The binder covers a mostly helical patch on an AraC/XylS-type helix-turn-helix protein from Bacteroidota. Leucine, methionine and tyrosine side chains give this surface a greasy character, with a serine and several charged residues among them. The binder is a nanobody, numbered sequentially along its chain rather than by an antibody scheme.

Target sequence: MTYYQHIVLNLHRRLYPNEDIRARIIQAKRYIDRHYYLALSLDKMASEVFLSKFHFIRIYRKYYGKTPYAYLKEVRLARAKELLRSGMPIKDVCYAVGFDSIPSFTRLYKEWTGTSPGKQMSNSG

Starting nanobody: QVQLQESGGGLVQAGGSLRLSCAASGSILEFYLVGWYRQAPGKQREFVAISFGGYISYAGSVKGRFTISRDNAKNTVYLQMNSLEPEDTAVYYCNVLDPERLYWGQGTQVTVSA

In silico complex, binder last:
Amino acid sequence: MTYYQHIVLNLHRRLYPNEDIRARIIQAKRYIDRHYYLALSLDKMASEVFLSKFHFIRIYRKYYGKTPYAYLKEVRLARAKELLRSGMPIKDVCYAVGFDSIPSFTRLYKEWTGTSPGKQMSNSG
Amino acid sequence: QVQLQESGGGLVQAGGSLRLSCAASGSILEFYLVGWYRQAPGKQREFVAISFGGYISYAGSVKGRFTISRDNAKNTVYLQMNSLEPEDTAVYYCNVLDPERLYWGQGTQVTVSA
């Protein structure tokens, strides 16, 4: 193996992990964006991008500034806002975006937006 | 970007039936939320029906009379409306929520005469 072949192999190792990690983290965000309505676990999200759970959380937070679960909640609440503004009943919105408890959804929605789901519907239009 | 177009509205006598269609310019996948809404003159838009995955829900005023369905091969959503009443008179809108955006159709008029 020539000196230049050795240099190229070392560069490949450095470039491959970075490109692979970036692609996986982009895929992880897309996966959450497309599957937020399901009962998602961190194990399932990590397995979809071929990472261990703890490696996934650490790298996701490094690249996006928040945990995968925090992002999932934000996606669900943002979609809930759109559906409430469209006139969908609170019960149906809660389940449509992947929450399984109306009281918990109501609390989280108000914490995130400053407005209760009921008031959000009244302000629609 | 998905475009939605409703059709199948018209004038019908009370007790009659209509089938509304909502054709999408792109694919409607099973997990996309599809819905029907209506707006009568001078009133706020109200919920009629939704479907996503295996979940279906109807407004109380239409439950048992209206049926939402979809045909993935045609990228089309349907609303079968039976036992129509004058109070069902409205412009009917479909919507679709994909993972990123909520899209609305332009509406189709349904008029139910006594």

On the target, helices supply Arg34, Arg79, Glu82, Leu83, Ser86, Asp92, Tyr95 and Ala96, while loops supply Tyr36, Tyr37 and the stretch from Gly87 to Pro89. The nanobody meets this patch with its three CDR loops and part of its framework. All the complexes here are computer models, so every binding outcome is a prediction and nothing is measured.

Each mutant is built on the baseline, meaning the best design so far, and compared with it. Replacements are always in the nanobody.

The first mutant combines Phe52Met in CDR2 with Arg101His in CDR3. Phe52 rests against the target's Tyr95 and Ala96, while Arg101 only grazes its Glu82. The pair is predicted to bind worse, and the model cannot place the nanobody reliably. Losing the flat ring may matter, but the two effects cannot be separated.

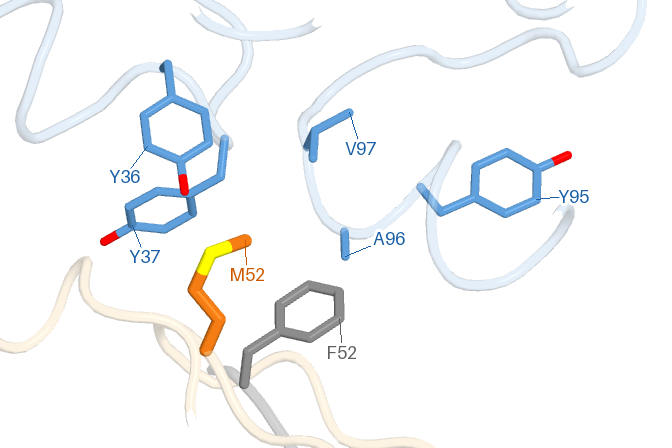
Phe52Met near the target's Tyr95 and Ala96, with the old side chain in gray, the new one in orange and target residues in blue. Throughout, dashed lines are the polar contacts of just the one model drawn; the text goes by what most predictions agree on, which may be fewer bonds.

Leu33Ser changes a CDR1 residue that sits against the target's Leu83 and Met88. Predicted affinity falls, and no dependable binding geometry emerges. A small polar serine probably leaves those hydrophobic side chains poorly covered.

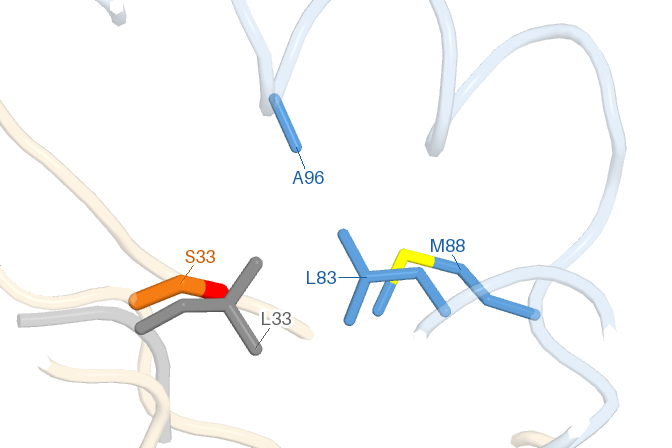
Leu33Ser beside the target's Leu83, Met88 and Ala96.

In CDR2, Ser57 hydrogen bonds to the target's Asp92. With Ser57Thr, predicted affinity is lower and the docking is uncertain. Threonine keeps a hydroxyl, so its extra methyl may crowd the site or turn that hydroxyl away.

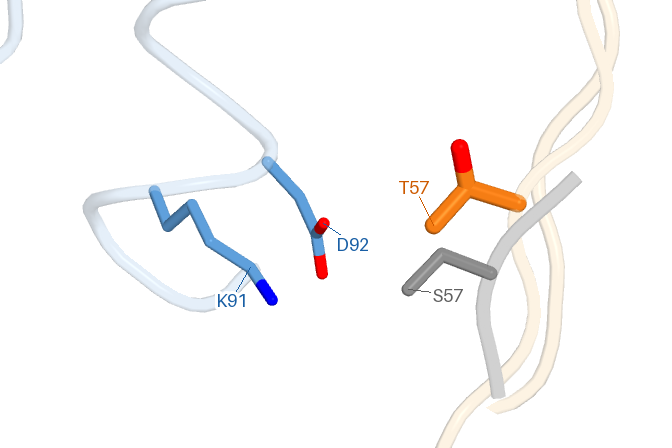
Ser57Thr with the target's Lys91 and Asp92.

Next come Leu97Val and Arg101Ser, both in CDR3. Leu97 leans on the target's Leu83, and Arg101 brushes its Glu82. This mutant is predicted to bind worse, with no trustworthy placement. Valine may be too short to reach Leu83, though the loss of arginine could also contribute.

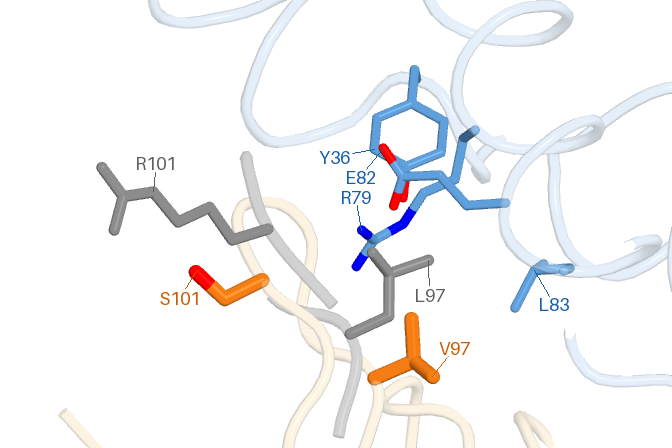
Leu97Val and Arg101Ser near the target's Arg79, Glu82 and Leu83.

Leu102Tyr puts an aromatic ring where a CDR3 leucine lies against the target's Glu82. Predicted affinity falls. The modelled complex is too uncertain to read contacts from, but tyrosine may be the wrong shape for this spot.

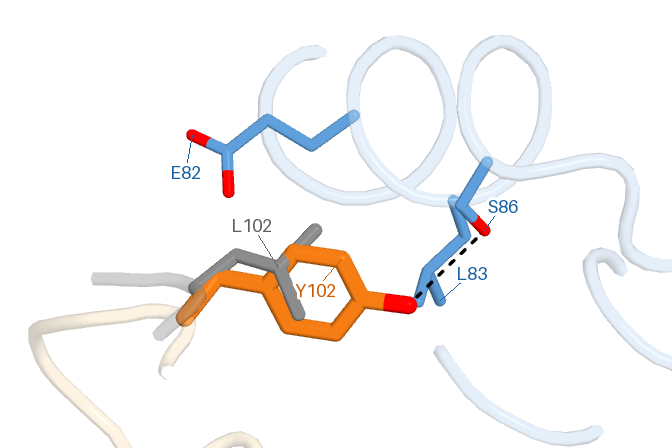
Leu102Tyr beside the target's Glu82, Leu83 and Ser86.

Tyr55 in CDR2 also hydrogen bonds to the target's Asp92. The Tyr55Arg mutant is predicted to bind worse and has no settled position on the target. Arginine could in principle pair with the aspartate, but the target's neighbouring Lys91 may make a positive charge unwelcome.

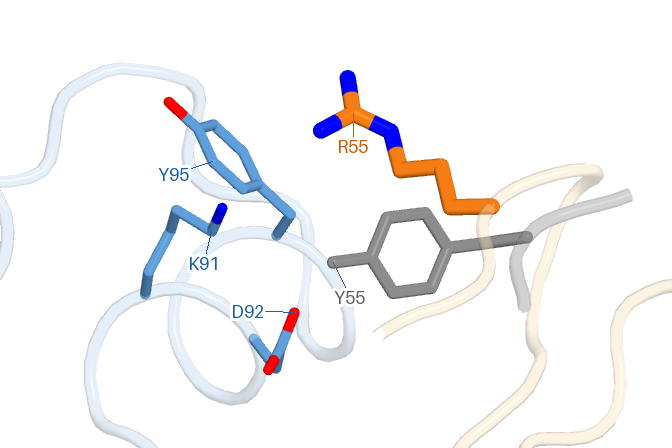
Tyr55Arg with the target's Lys91, Asp92 and Tyr95.

Ser57Tyr returns to the serine bonded to the target's Asp92. Predicted affinity is lower, and the arrangement of the complex is unclear. As with threonine, a hydroxyl is apparently not enough, and tyrosine carries it much farther from the backbone.

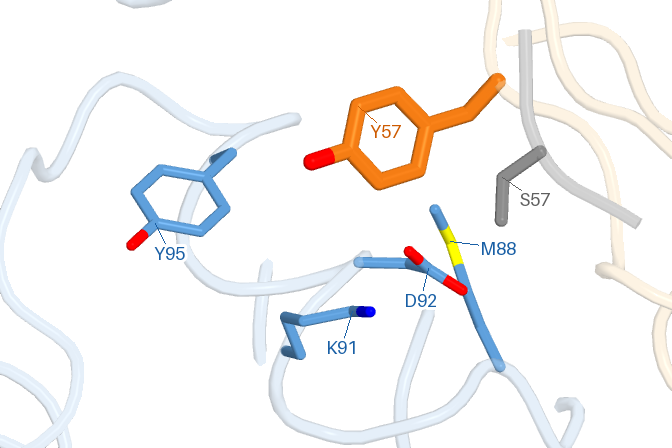
Ser57Tyr among the target's Met88, Lys91, Asp92 and Tyr95.

At the base of CDR3, Asn95 makes only glancing contact with the target's Ser86. Asn95His is predicted to bind worse, and the model finds no convincing fit. A rigid ring may be unable to aim its nitrogens at the serine.

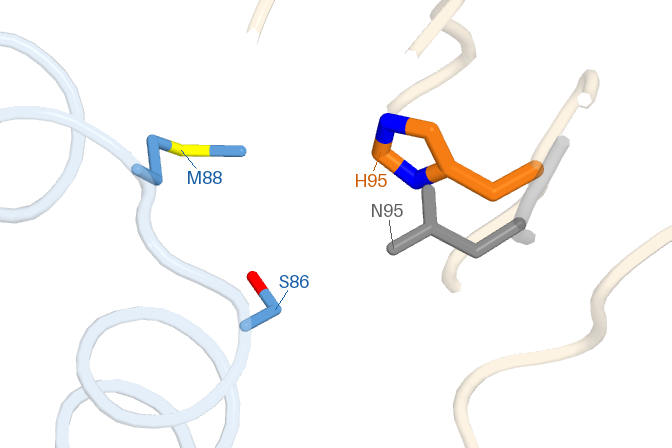
Asn95His near the target's Ser86 and Met88.

Tyr55His puts a smaller ring in place of the tyrosine bonded to the target's Asp92. Predicted affinity falls, and the docking is again unreliable. That leaves no contacts from which to explain the result.

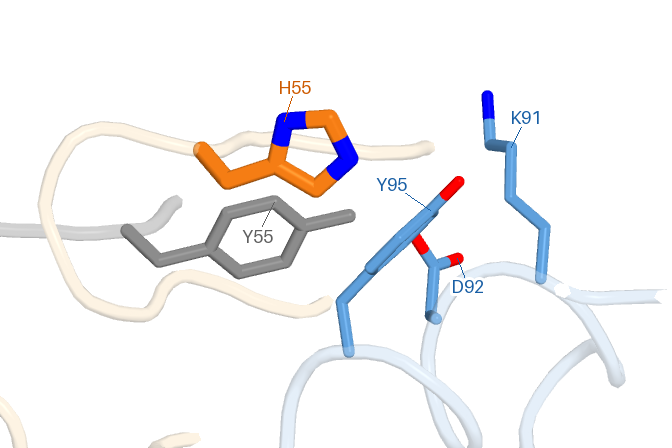
Tyr55His beside the target's Lys91, Asp92 and Tyr95.

Asn95Gln adds one methylene to the asparagine that skims the target's Ser86. Predicted affinity rises sharply, and this mutant becomes the baseline. Gln95 hydrogen bonds to Ser86, probably because the longer, flexible side chain brings its amide within range. Farther along CDR3, the backbone of Pro99 gains a hydrogen bond to the target's Tyr36, and Glu100 forms a salt bridge with its Arg34.

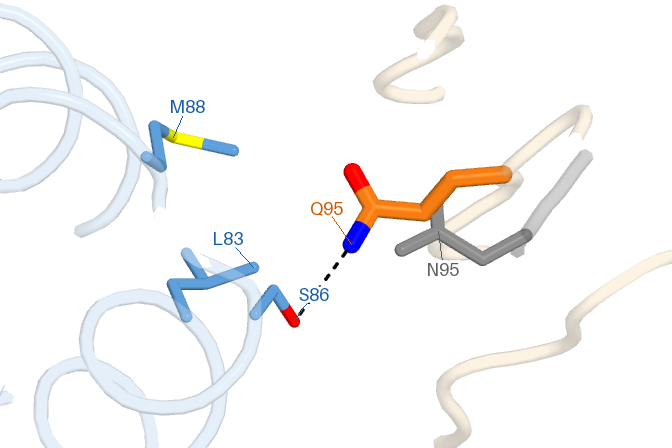
Asn95Gln with the target's Leu83, Ser86 and Met88.

The next mutant pairs Ser57Leu with Pro99Met. Ser57 bonds to the target's Asp92, while Pro99 rests on the target's Tyr37 and makes backbone hydrogen bonds to its Tyr36 and Arg79. Predicted affinity is far lower, with no credible placement. Leucine cannot keep the serine's hydrogen bond, which fits the earlier losses at 57, but methionine may share the blame.

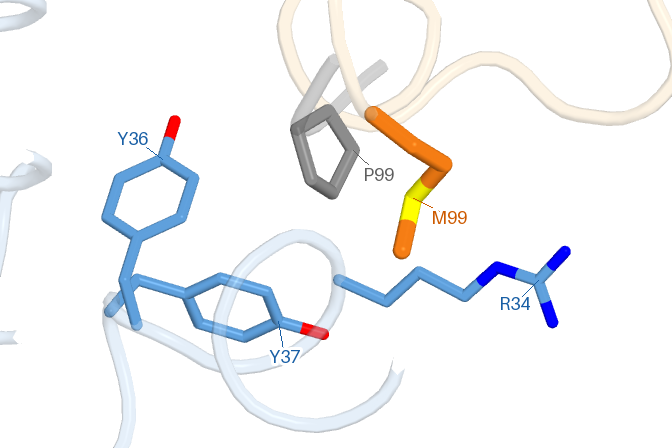
Pro99Met near the target's Arg34, Tyr36 and Tyr37.

In the current baseline, Leu102 only lightly touches the target's Glu82, Leu83 and Ser86. Leu102Ile is predicted to bind worse. Isoleucine does settle against Glu82, so the contacts do not explain the loss.

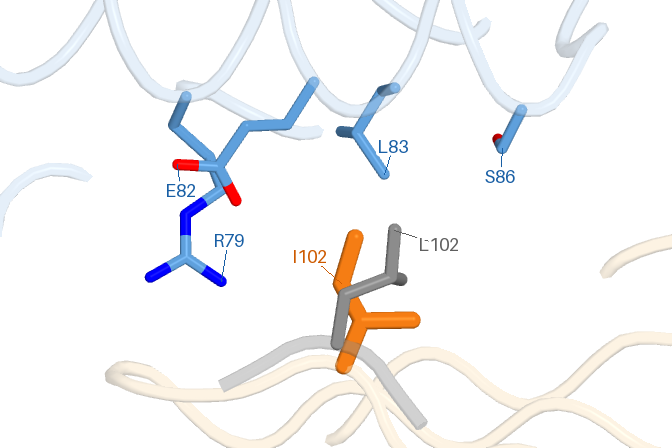
Leu102Ile beside the target's Arg79, Glu82, Leu83 and Ser86.

Leu102Val shortens that same lightly engaged leucine. Predicted affinity falls steeply, and the model loses any clear binding mode. Valine and isoleucine both branch next to the backbone, which may strain CDR3. Taken with the tyrosine result, this suggests that leucine's particular shape matters.

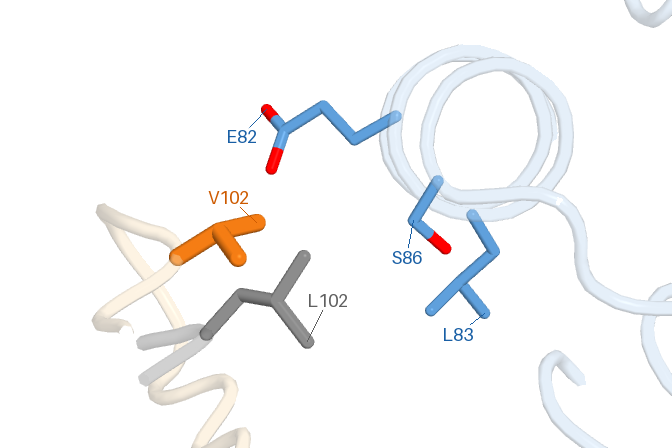
Leu102Val with the target's Glu82, Leu83 and Ser86.

Leu97Phe enlarges a CDR3 side chain that now lies against the target's Arg79 and Leu83. The mutant is predicted to bind better and takes over as the baseline. Phe97 keeps both partners, and the nanobody's Pro99 now also presses on the target's Tyr36. The ring may cover the leucine and the arginine's hydrocarbon stem more fully.

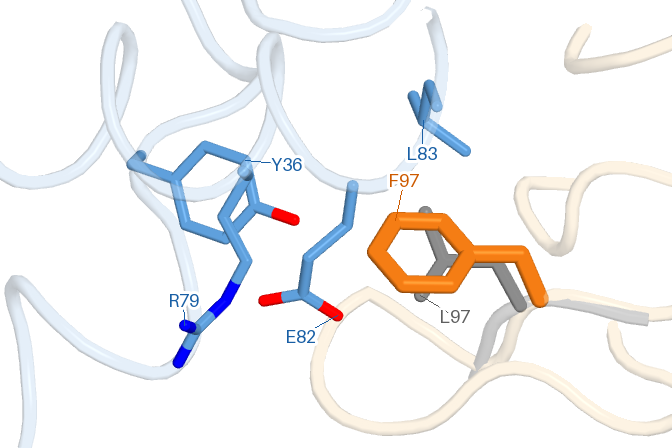
Leu97Phe among the target's Tyr36, Arg79, Glu82 and Leu83.

Ile50Thr and Pro99Ile come together. Ile50 in CDR2 contacts the target's Met88 and Asp92, and Pro99 lies on its Tyr36 and Tyr37, with backbone bonds to Tyr36 and Arg79. Predicted affinity is higher, so both replacements enter the baseline.

Thr50 keeps the same partners, while Ile99 retains proline's contacts and adds the target's Arg34. The nanobody's Tyr32 now meets the target's Tyr37 and hydrogen bonds to its Ala96 backbone, and Phe52 reaches the target's Met88. In exchange, the nanobody's Phe31 leaves the target's Tyr37, and the Glu100 salt bridge disappears. Threonine may suit an acidic neighbour and isoleucine may pack more broadly, but neither can be credited alone.

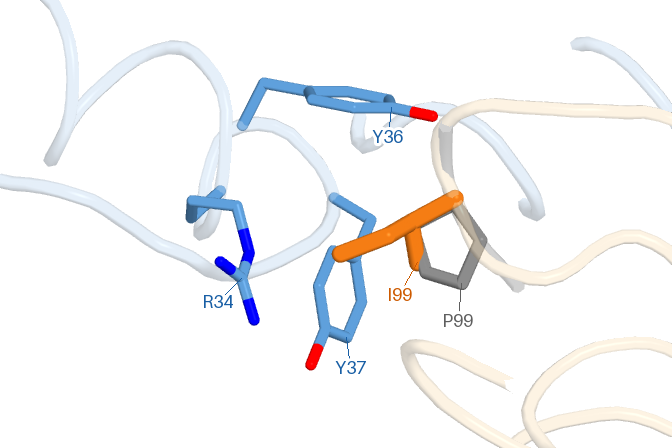
Pro99Ile beside the target's Arg34, Tyr36 and Tyr37.

Leu29Ile in CDR1 is combined with the reversion Phe97Leu. Leu29 touches the target's Arg34, and Phe97 covers its Arg79 and Leu83. Predicted affinity is about the same, so the baseline stands.

Ile29 has no lasting contact, Leu97 keeps only Arg79, and the nanobody's Phe52 lets go of the target's Met88. However, Glu100 regains its salt bridge to the target's Arg34 and adds a backbone bond to its Arg79, while framework Tyr37 settles on the target's Ser86. These gains may offset the losses.

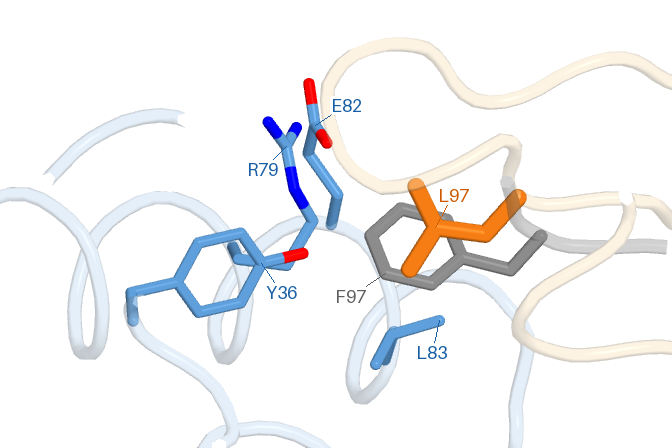
Phe97Leu with the target's Tyr36, Arg79, Glu82 and Leu83.

Phe52Ala removes the ring that spans the target's Met88, Tyr95 and Ala96. The mutant is predicted to bind much worse. Ala52 makes no consistent contact, and framework Arg45 loses its hydrogen bond to the target's Ser86 backbone. The ring appears to be an anchor whose removal unsettles other parts of the interface.

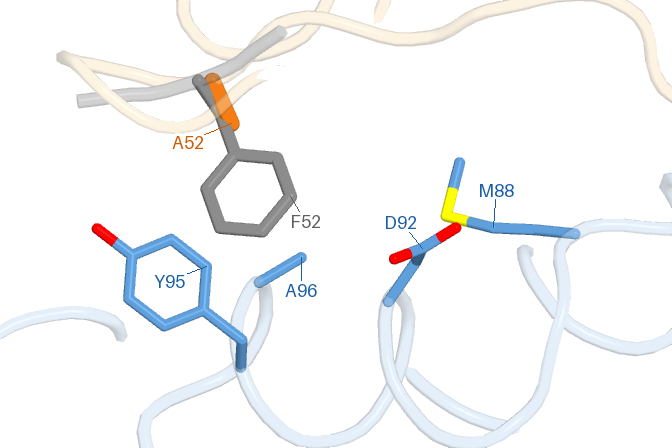
Phe52Ala near the target's Met88, Asp92, Tyr95 and Ala96.

Tyr55Gln changes a residue that now both bonds to the target's Asp92 and rests against Asp92 and Tyr95. Predicted affinity is essentially unchanged, and the baseline is kept. Gln55 has no stable partner and Thr50 loses the target's Met88, but Phe52 picks up its Asp92, perhaps compensating. The tyrosine's hydrogen bond thus seems dispensable in this background, although arginine and histidine are unfavourable in the starting one.

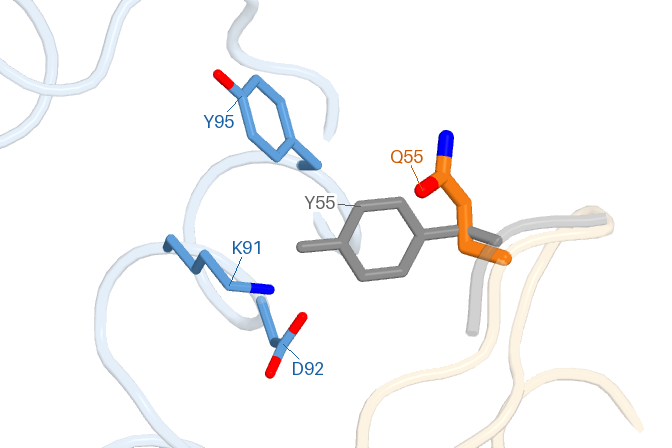
Tyr55Gln beside the target's Lys91, Asp92 and Tyr95.

The best design overall carries Ile50Thr, Asn95Gln, Leu97Phe and Pro99Ile. It is predicted to bind far better than the starting nanobody, and its interface is modelled with confidence.

Final nanobody: QVQLQESGGGLVQAGGSLRLSCAASGSILEFYLVGWYRQAPGKQREFVATSFGGYISYAGSVKGRFTISRDNAKNTVYLQMNSLEPEDTAVYYCQVFDIERLYWGQGTQVTVSA

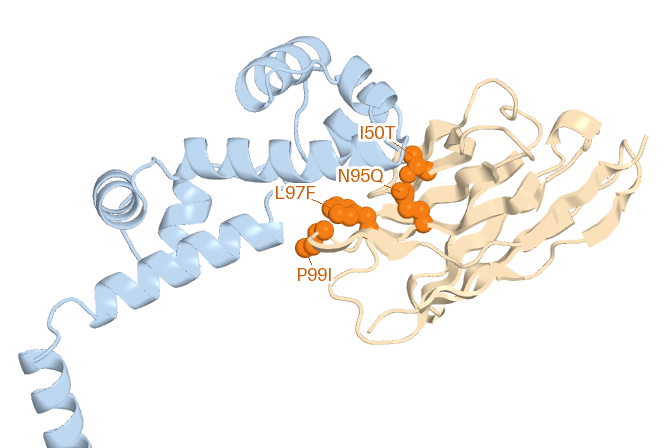
The final complex, with the target in pale blue, the nanobody in pale orange and the side chains that differ from the start as orange spheres.

For this target, the predictions favor hydrophobic cover over Leu83, Met88, Tyr95 and Ala96. On the nanobody, that means leucine at 33, phenylalanine at 52 and preferably phenylalanine at 97, although leucine there holds up alongside Ile29. Among the polar contacts, they favor glutamine at 95 to reach the target's Ser86 and a small serine at 57 for its Asp92. Framework Arg45, Phe47 and Trp104 support the target's Ser86 to Pro89 stretch, but remain untested.

Thr50 and Ile99 are favored as a pair, with Ile99 lying across the target's Arg34, Tyr36 and Tyr37 and keeping the backbone hydrogen bonds. Position 55 accepts tyrosine or glutamine, and 102 does best with leucine despite its modest contact. The predictions argue against small side chains at 33 or 52, larger ones at 57, arginine or histidine at 55, histidine at 95, and tyrosine, isoleucine or valine at 102.